Biochemist: How does a nanobody grip a site that mixes greasy side chains with exposed backbone and scattered charges? The target is a putative quinol monooxygenase from an unclassified Pseudomonas.

Target: MSNAVHLLATLHAHPGHGPTLEAALRQLVPASRAEAGCLQYELHQDRDTPERFYMLEIWRSAAALEHHRQTEHFLRFGREHGHLLANFKLTYHTPLA

Starting nanobody: QVQLVESGGGSVQAGGSLRLSCAASGSIDSLYAIGWYRQAPGKQRELVAAIKPFGRKEYADFVKGRFTISRDNAKNTVYLQMNSLKPEDTAVYYCKAIRSDPDDPSKKYDYWGQGTQVTVSS

A model of the two together, with the target as the first chain:
Amino acid sequence: MSNAVHLLATLHAHPGHGPTLEAALRQLVPASRAEAGCLQYELHQDRDTPERFYMLEIWRSAAALEHHRQTEHFLRFGREHGHLLANFKLTYHTPLA
Amino acid sequence: QVQLVESGGGSVQAGGSLRLSCAASGSIDSLYAIGWYRQAPGKQRELVAAIKPFGRKEYADFVKGRFTISRDNAKNTVYLQMNSLKPEDTAVYYCKAIRSDPDDPSKKYDYWGQGTQVTVSS
């Protein structure tokens, strides 16, 4: 069994705020990928719903994920851009293949 | 389904402190919001403090730095540290969780605890 944590973050902007949320999420990507515990951090946009975004994440461990949540780039996103979110969900999953 | 159980309520004299706990039946980091509301007799339920995605914390204006919300994801527990308590803080304090529907941004599901009484005497 792997200690790695696999999760999908689903983020939905308020109507009309998709481009602003995208720009903010794009800034978050390189800072998150630079963390030693980050194995994957990929930003995707839904094909049919332009305000909906996905972050595909893999962290080396639960501790690495908790460290990520304490970084300045993570917390700054919350302070400066959290209000753009109409919806948010984390889905933890197990890789099967 | 999120089940929430509050604890830590009680009676205290003005100027005192209490720490409320809310244990959730599942992961709290996957919630859209989790936090505290209060309701005094004859008044509407009002927000006290909440934690939202990316660690964003919201406090009602009446808190004025006296209360601090925090969470422990490993224990699926959220806390409200209440300092410098005043008689006007007397109320039933409720834990509330909001789960969002990833497929419908207009759909959110509210879950409430049973509440814990806080009584502040002068």
């Amino acid at each position: 069994m792997s200690n790695a944590v696999h999760l999908l973050a689903t983020l939905h902007a308020h109507p009309g705020h998709g481009p602003t949320l995208e720009a903010a999420l794009r800034q978050l990507v390189p800072a998150s990928r630079a963390e030693a515990g980050c194995l994957q951090y990929e930003l995707h946009q839904d094909r049919d719903t332009p305000e909906r975004f996905y972050m595909l994440e893999i962290w080396r461990s639960a501790a690495a994920l908790e460290h990520h949540r304490q970084t300045e780039h993570f917390l700054r996103f919350g302070r400066e851009h959290g209000h753009l979110l109409a919806n948010f969900k984390l889905t933890y999953h197990t890789p099967l293949a | 389904q999120v089940q929430l159980v509050e604890s830590g309520g009680g009676s205290v004299q003005a100027g005192g402190s209490l720490r409320l706990s809310c244990a959730a039946s599942g992961s709290i980091d996957s919630l859209y919001a989790i936090g505290w509301y209060r309701q005094a007799p004859g008044k509407q339920r009002e927000l006290v403090a909440a934690i939202k995605p990316f660690g964003r914390k919201e406090y009602a204006d009446f808190v004025k730095g006296r209360f601090t919300i925090s969470r422990d994801n490993a224990k699926n527990t959220v806390y409200l540290q209440m300092n410098s308590l005043k008689p006007e803080d007397t109320a039933v304090y409720y834990c509330k969780a909001i789960r969002s529907d990833p497929d419908d941004p207009s759909k959110k599901y509210d879950y409430w605890g049973q509440g814990t009484q806080v009584t502040v005497s002068s």

Structural biologist: It has to bury the hydrocarbon without stranding polar groups. Every structure and outcome here is predicted, not measured. Numbering runs sequentially along each chain, not by an antibody scheme.

Biochemist: Take R99Y with P102H in CDR3. Binder Arg99 sits near the like charge of target Lys89, and Pro102 packs on Thr10 and Lys89. The predicted binding consequence?

Structural biologist: None. Tyr99 finds no stable partner, and His102 only brushes Lys89. Any relief from repulsion may be offset by lost packing. We keep the starting design.

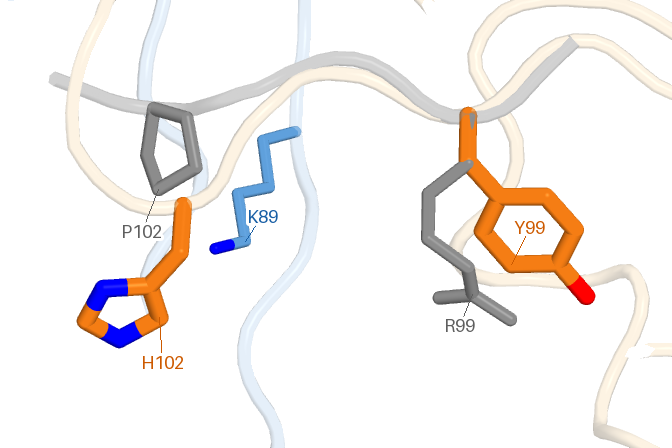
R99Y and P102H near target Lys89, with the old binder overlaid on the new pose, old side chains gray, new ones orange and target residues blue. Only one of the repeated predictions is pictured each time, with dashes for its possible hydrogen bonds; a bond that most other predictions lack is treated as absent in the text.

Biochemist: In CDR2, Gly55 grazes target Phe74 and Leu75. Is the interaction likely to be reinforced by G55N?

Structural biologist: No, likely left as is. Asn55 packs on Leu75, but binder Arg56 leaves target Gly82, perhaps an even trade. It isn't kept.

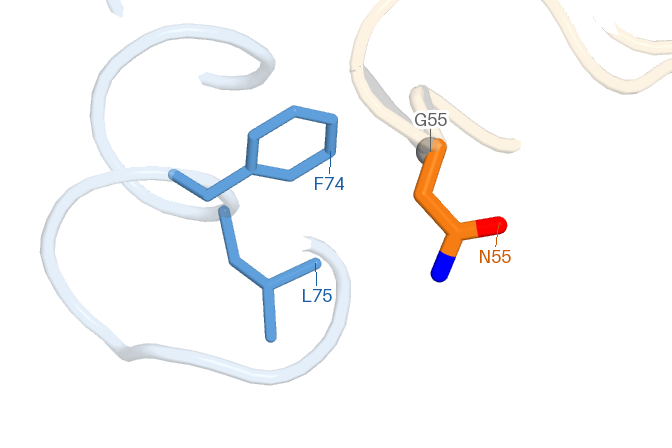
G55N beside target Phe74 and Leu75.

Biochemist: CDR3's Asp104 makes a backbone hydrogen bond with target Asn87. Does D104A reduce predicted affinity?

Structural biologist: No, it raises it. Ala104 hardly meets Asn87, but backbone bonds appear from binder Pro102 to target Arg52 and from Pro105 to Asn87, while binder Phe54 leaves Phe88. The loop may settle better without this carboxylate. This mutant becomes the current lead.

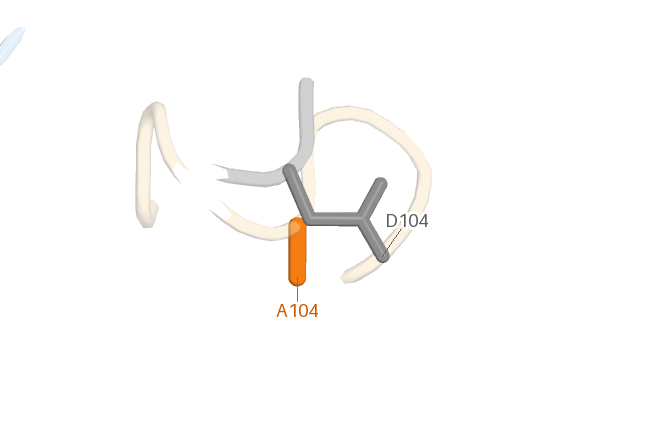
D104A, with no target residue close enough to be drawn.

Biochemist: CDR2's Phe54 nestles among target Leu11, Phe74, Phe77, Gly78 and Leu85. Does F54L strengthen binding?

Structural biologist: No, predicted binding gets much weaker. Leu54 picks up Phe88 but loses Leu11 and Phe74. It probably cannot fill the pocket as the flat ring does.

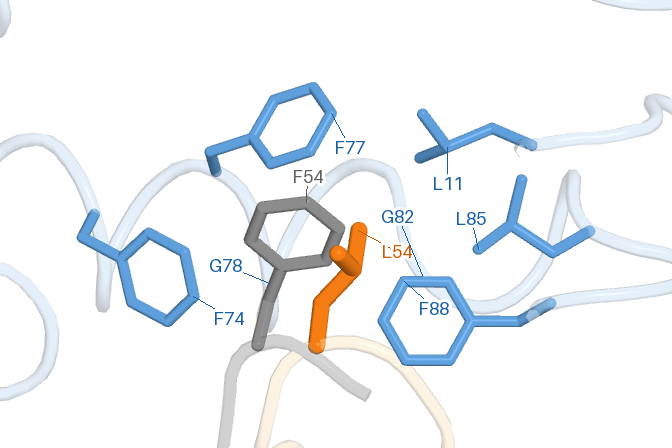
F54L among target Leu11, Phe74, Phe77, Gly78, Leu85 and Phe88.

Biochemist: Arg56 lies along target Gly78, Gly82 and His83, while Pro105 packs on His12 and bonds to Asn87. Would R56S with P105L damage the interface?

Structural biologist: Yes, binding likely suffers badly. Ser56 makes no lasting contact, Leu105 keeps His12 without the hydrogen bond, and binder Pro53 leaves Leu85. Helix glycines leave room that a long side chain can cover and serine probably cannot, though either mutation could be responsible.

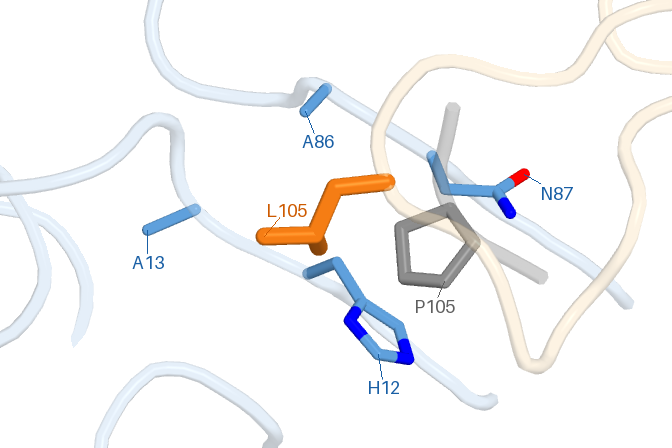
P105L near target His12, Ala13, Ala86 and Asn87.

Biochemist: CDR1's Asp29 forms a salt bridge with target Arg69, hydrogen-bonds to Tyr92 and packs on Leu90. Pro53 rests on Leu85 and Phe88. Is binding better after D29L with P53R?

Structural biologist: It's predicted to be far worse, with no reliable docked arrangement. Leucine cannot pair with Arg69, and arginine brings charge to a greasy patch. Either might be enough.

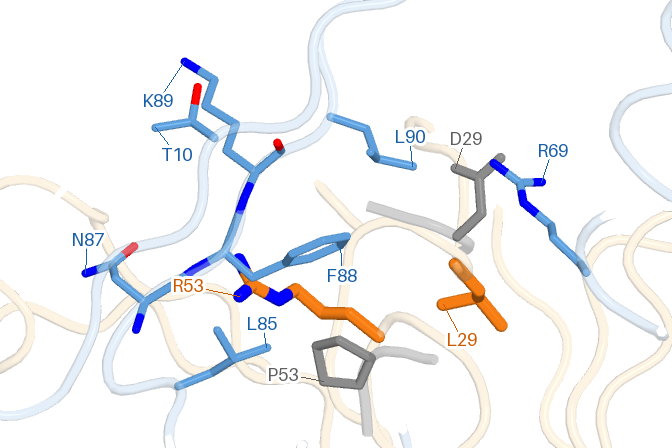
D29L and P53R overlaid on the earlier pose, near target Arg69, Leu85, Phe88 and Leu90.

Biochemist: What about G55N in the current lead, where Gly55 just skims target Phe74? A verdict on the predicted effect?

Structural biologist: None. Asn55 again meets Leu75, and binder Phe54 reaches Leu28, but the extra packing seems to add little. The current lead stands.

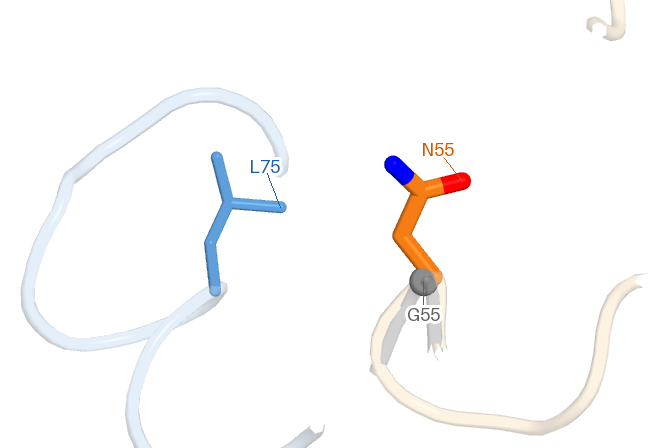
G55N against target Leu75.

Biochemist: In CDR1, Ser30 packs on target Leu90, and Leu31 only brushes Phe88. Is S30A with L31A likely to reinforce the interaction?

Structural biologist: No, likely severely undermined, and the model cannot place the binder with confidence. Such modest contacts don't explain that. Leu31 might support the loop's shape, but the mutations aren't separated.

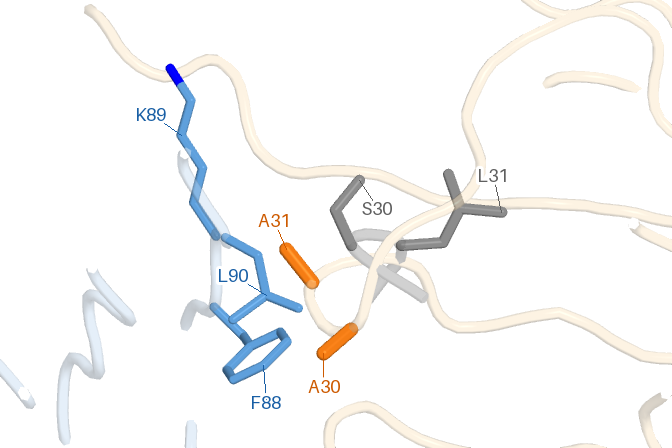
S30A and L31A overlaid on the earlier pose, beside target Phe88, Lys89 and Leu90.

Biochemist: Pro53 sits on target Leu85 and Phe88, and Pro105 contacts His12 and Asn87. Does P53M with P105T reduce affinity?

Structural biologist: Yes, the predicted drop is large. Both replacements keep those contacts, yet binder Tyr32 loses Ala86 and its bond to Leu85's backbone, and Arg56 loses His83. Proline's rigidity may help position the neighbors.

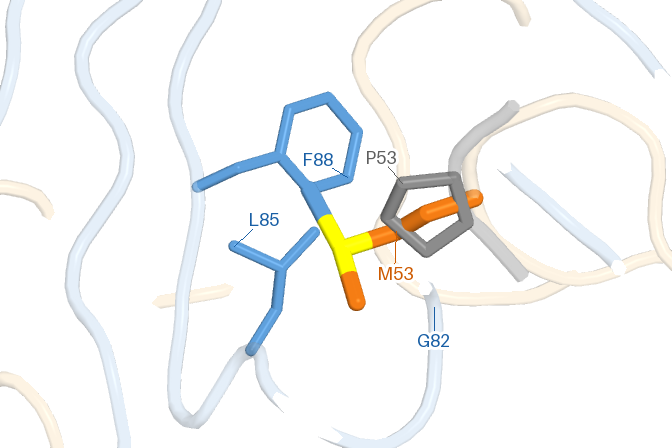
P53M near target Gly82, Leu85 and Phe88.

Biochemist: Does P53S alone, at that same Leu85 and Phe88 patch, strengthen binding?

Structural biologist: No, modelled binding gets far weaker. Ser53 keeps only Phe88, while binder Arg56 slips off His83 and Ser100 loses packing on Asn87. This isolates position 53, where proline plausibly supplies both a nonpolar surface and a fixed backbone.

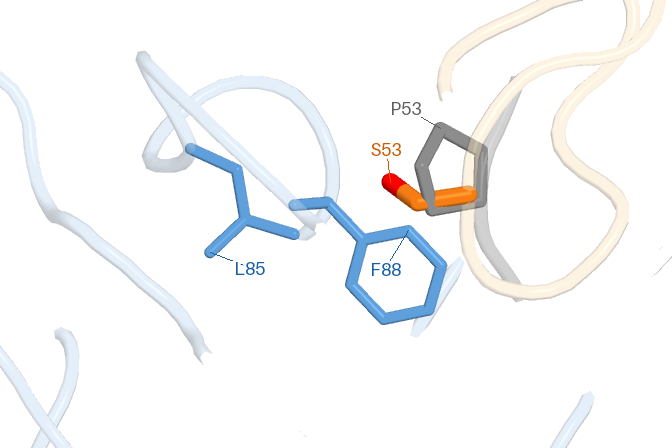
P53S beside target Leu85 and Phe88.

Biochemist: Back to Phe54, in its pocket between target Leu11 and the helix carrying Phe74. Would F54W damage the interface?

Structural biologist: Yes, binding likely suffers greatly. Trp54 holds Leu11, Phe74 and Phe77 and gains Phe88, but loses Gly78 and Leu85. Arg56 also leaves Gly78. Taken with leucine, this suggests a pocket shaped closely to phenylalanine.

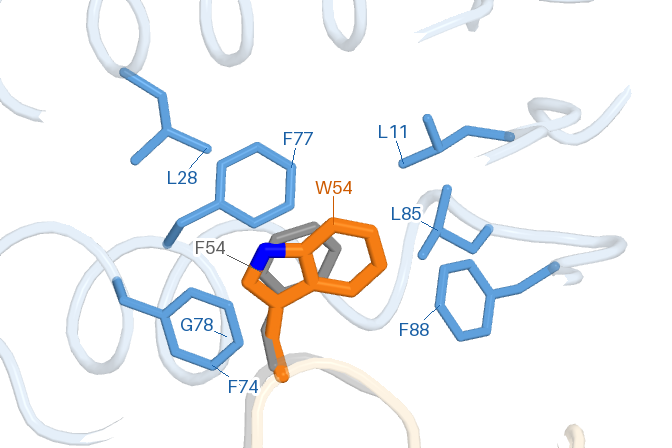
F54W among target Leu11, Leu28, Phe74, Phe77, Gly78, Leu85 and Phe88.

Biochemist: Leu31 grazes target Phe88, and Arg56 spans Gly78, Gly82 and His83. Is binding better after L31Y with R56I?

Structural biologist: No, it's predicted to be worse. Tyr31 gains nothing, Ile56 reaches only Gly78, and binder Tyr32 and Pro53 lose Ala86 and Leu85, respectively. Shorter reach along the helix may contribute.

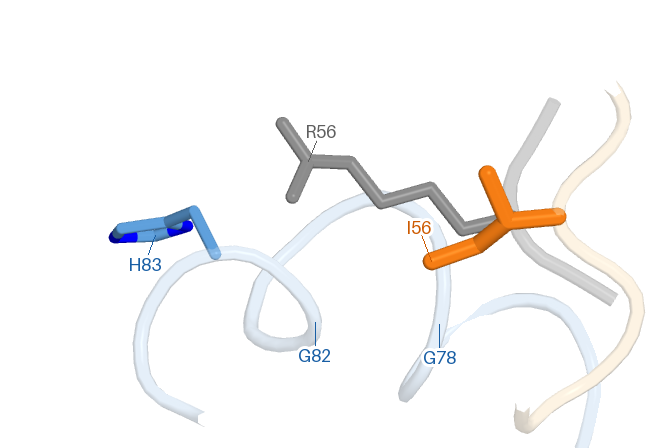
R56I near target Gly78, Gly82 and His83.

Biochemist: Now D29S, S30D, R56Y and D101N together. Asp29 holds target Arg69 and Tyr92, Ser30 touches Leu90, Arg56 covers the helix, and Asp101 makes a backbone bond with Asn87. The prediction?

Structural biologist: Decline. Asp30, Tyr56 and Asn101 preserve their predecessors' contacts, but Ser29 gives up the salt bridge and the Tyr92 bond. That is the likeliest cause, and an acid next door doesn't restore either.

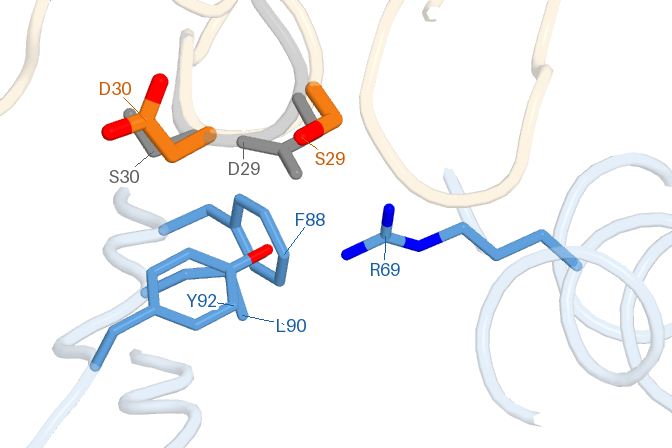
D29S and S30D near target Arg69, Phe88, Leu90 and Tyr92.

Biochemist: Leu31 has just that glancing contact with target Phe88. Is L31K alone likely to reinforce the interaction?

Structural biologist: No, likely badly undermined, with no dependable binding geometry. So position 31 matters despite touching so little. Perhaps leucine braces CDR1 in a way that lysine cannot.

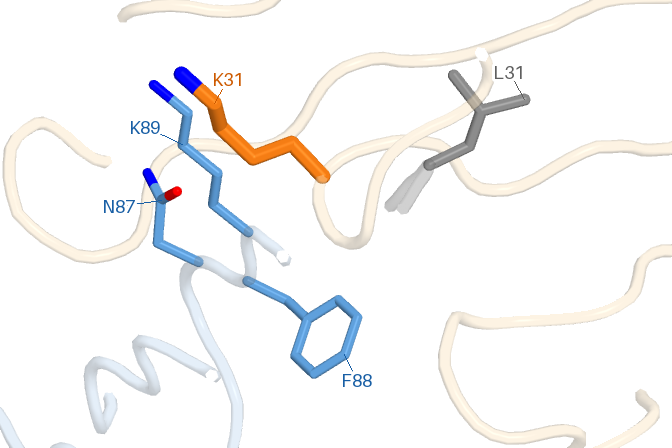
L31K overlaid on the earlier pose, near target Asn87, Phe88 and Lys89.

Biochemist: Gly55 skims target Phe74, while CDR3's Ser100 hydrogen-bonds to Asn87 and Phe88's backbone. Does G55N with S100G reduce affinity?

Structural biologist: No, it raises predicted affinity, and this becomes the current lead. Asn55 packs on Leu75, and Gly100 sheds serine's bonds. Binder Pro102 switches its backbone bond from Arg52 to His12, Asp103 takes up Arg52, and Tyr32 loses its bond to Leu85. Since G55N alone is neutral, S100G or the pairing seems responsible, perhaps by letting CDR3 resettle.

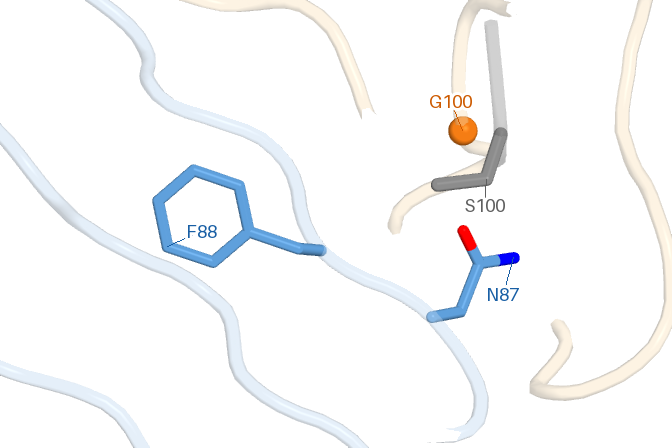
S100G beside target Asn87 and Phe88.

Biochemist: Consider S27N, P102R, A104Q and P105E. CDR1's Ser27 brushes target Tyr92, Pro102 contacts Thr10, Lys89 and His12, Ala104 now has a backbone bond with Asn87, and Pro105 packs on His12. Does this strengthen binding?

Structural biologist: Yes, it strengthens predicted binding, and all four carry into the current lead. Asn27 packs on Tyr92, Arg102 keeps Thr10 and His12 but leaves Lys89, and Gln104 retains its bond. Glu105 adds Pro15 and a backbone bond with Asn87. Broader coverage by polar side chains may help, but no single mutation can be credited.

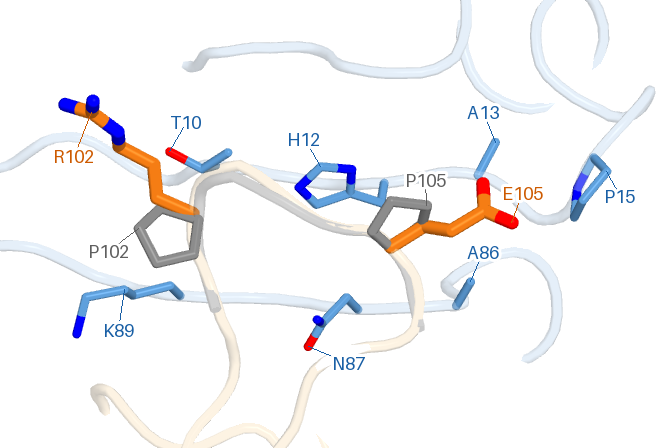
P102R and P105E near target Thr10, His12, Pro15, Asn87 and Lys89.

Biochemist: Asp29 pairs with target Arg69, Leu31 grazes Phe88, Arg56 lines the helix, and Asp103 has its backbone bond with Arg52. Would D29F, L31M, R56K and D103E together damage the interface?

Structural biologist: Yes, binding likely suffers heavily, and no convincing complex emerges. Phenylalanine cannot make aspartate's salt bridge, and the sensitive position 31 changes too, but the blame can't be apportioned.

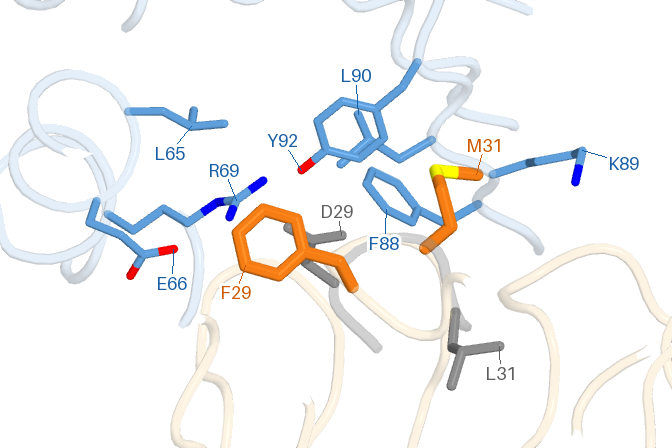
D29F and L31M overlaid on the earlier pose, near target Arg69, Phe88, Leu90 and Tyr92.

Biochemist: Arg102 packs on target Thr10 and makes a backbone bond with His12. Is binding better after R102H?

Structural biologist: No, it's worse in the prediction. His102 keeps both contacts, adds a hydrogen bond to Thr10 and touches the target's Tyr54, while binder Asp29 loses Leu90. The local contacts don't explain the decline.

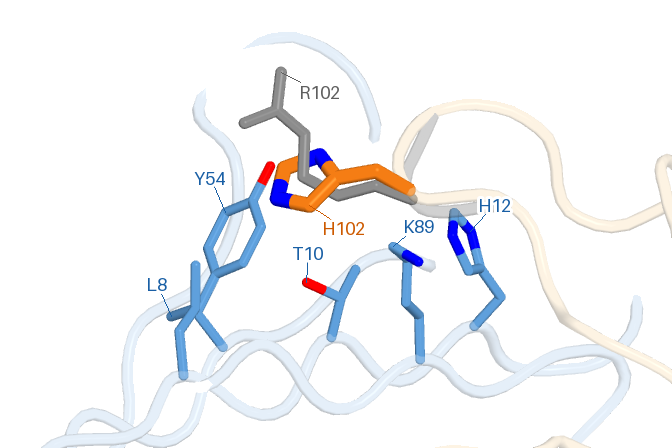
R102H near target Leu8, Thr10, His12, Tyr54 and Lys89.

Biochemist: Which design comes out best overall?

Structural biologist: The current lead, carrying S27N, G55N, S100G, P102R, D104Q and P105E. Its interface is confidently modelled, and it is predicted to bind far better than the start.

Final nanobody: QVQLVESGGGSVQAGGSLRLSCAASGNIDSLYAIGWYRQAPGKQRELVAAIKPFNRKEYADFVKGRFTISRDNAKNTVYLQMNSLKPEDTAVYYCKAIRGDRDQESKKYDYWGQGTQVTVSS

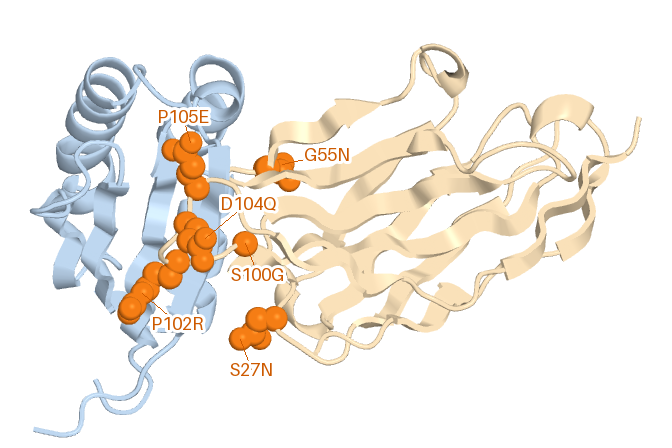
The final complex, with the target pale blue, the binder pale orange and side chains that differ from the start as orange spheres.

Biochemist: So what does this target want from a binder?

Structural biologist: The predictions favor phenylalanine at binder position 54, filling the target's hydrophobic pocket, with Pro53 against Leu85 and Phe88. They favor Leu31 despite its slight contact. On evidence from combined mutations, they also favor aspartate at 29 for target Arg69 and Tyr92, and a long arginine at 56 over the helix glycines.

CDR3 has more freedom. There the models prefer Gly100, Arg102 over histidine, and an uncharged residue at 104, in a loop making backbone bonds with target His12, Arg52 and Asn87. They argue against resizing Phe54, replacing Pro53, charging position 31 or removing the acid at 29, and against assuming that an extra contact will improve predicted binding.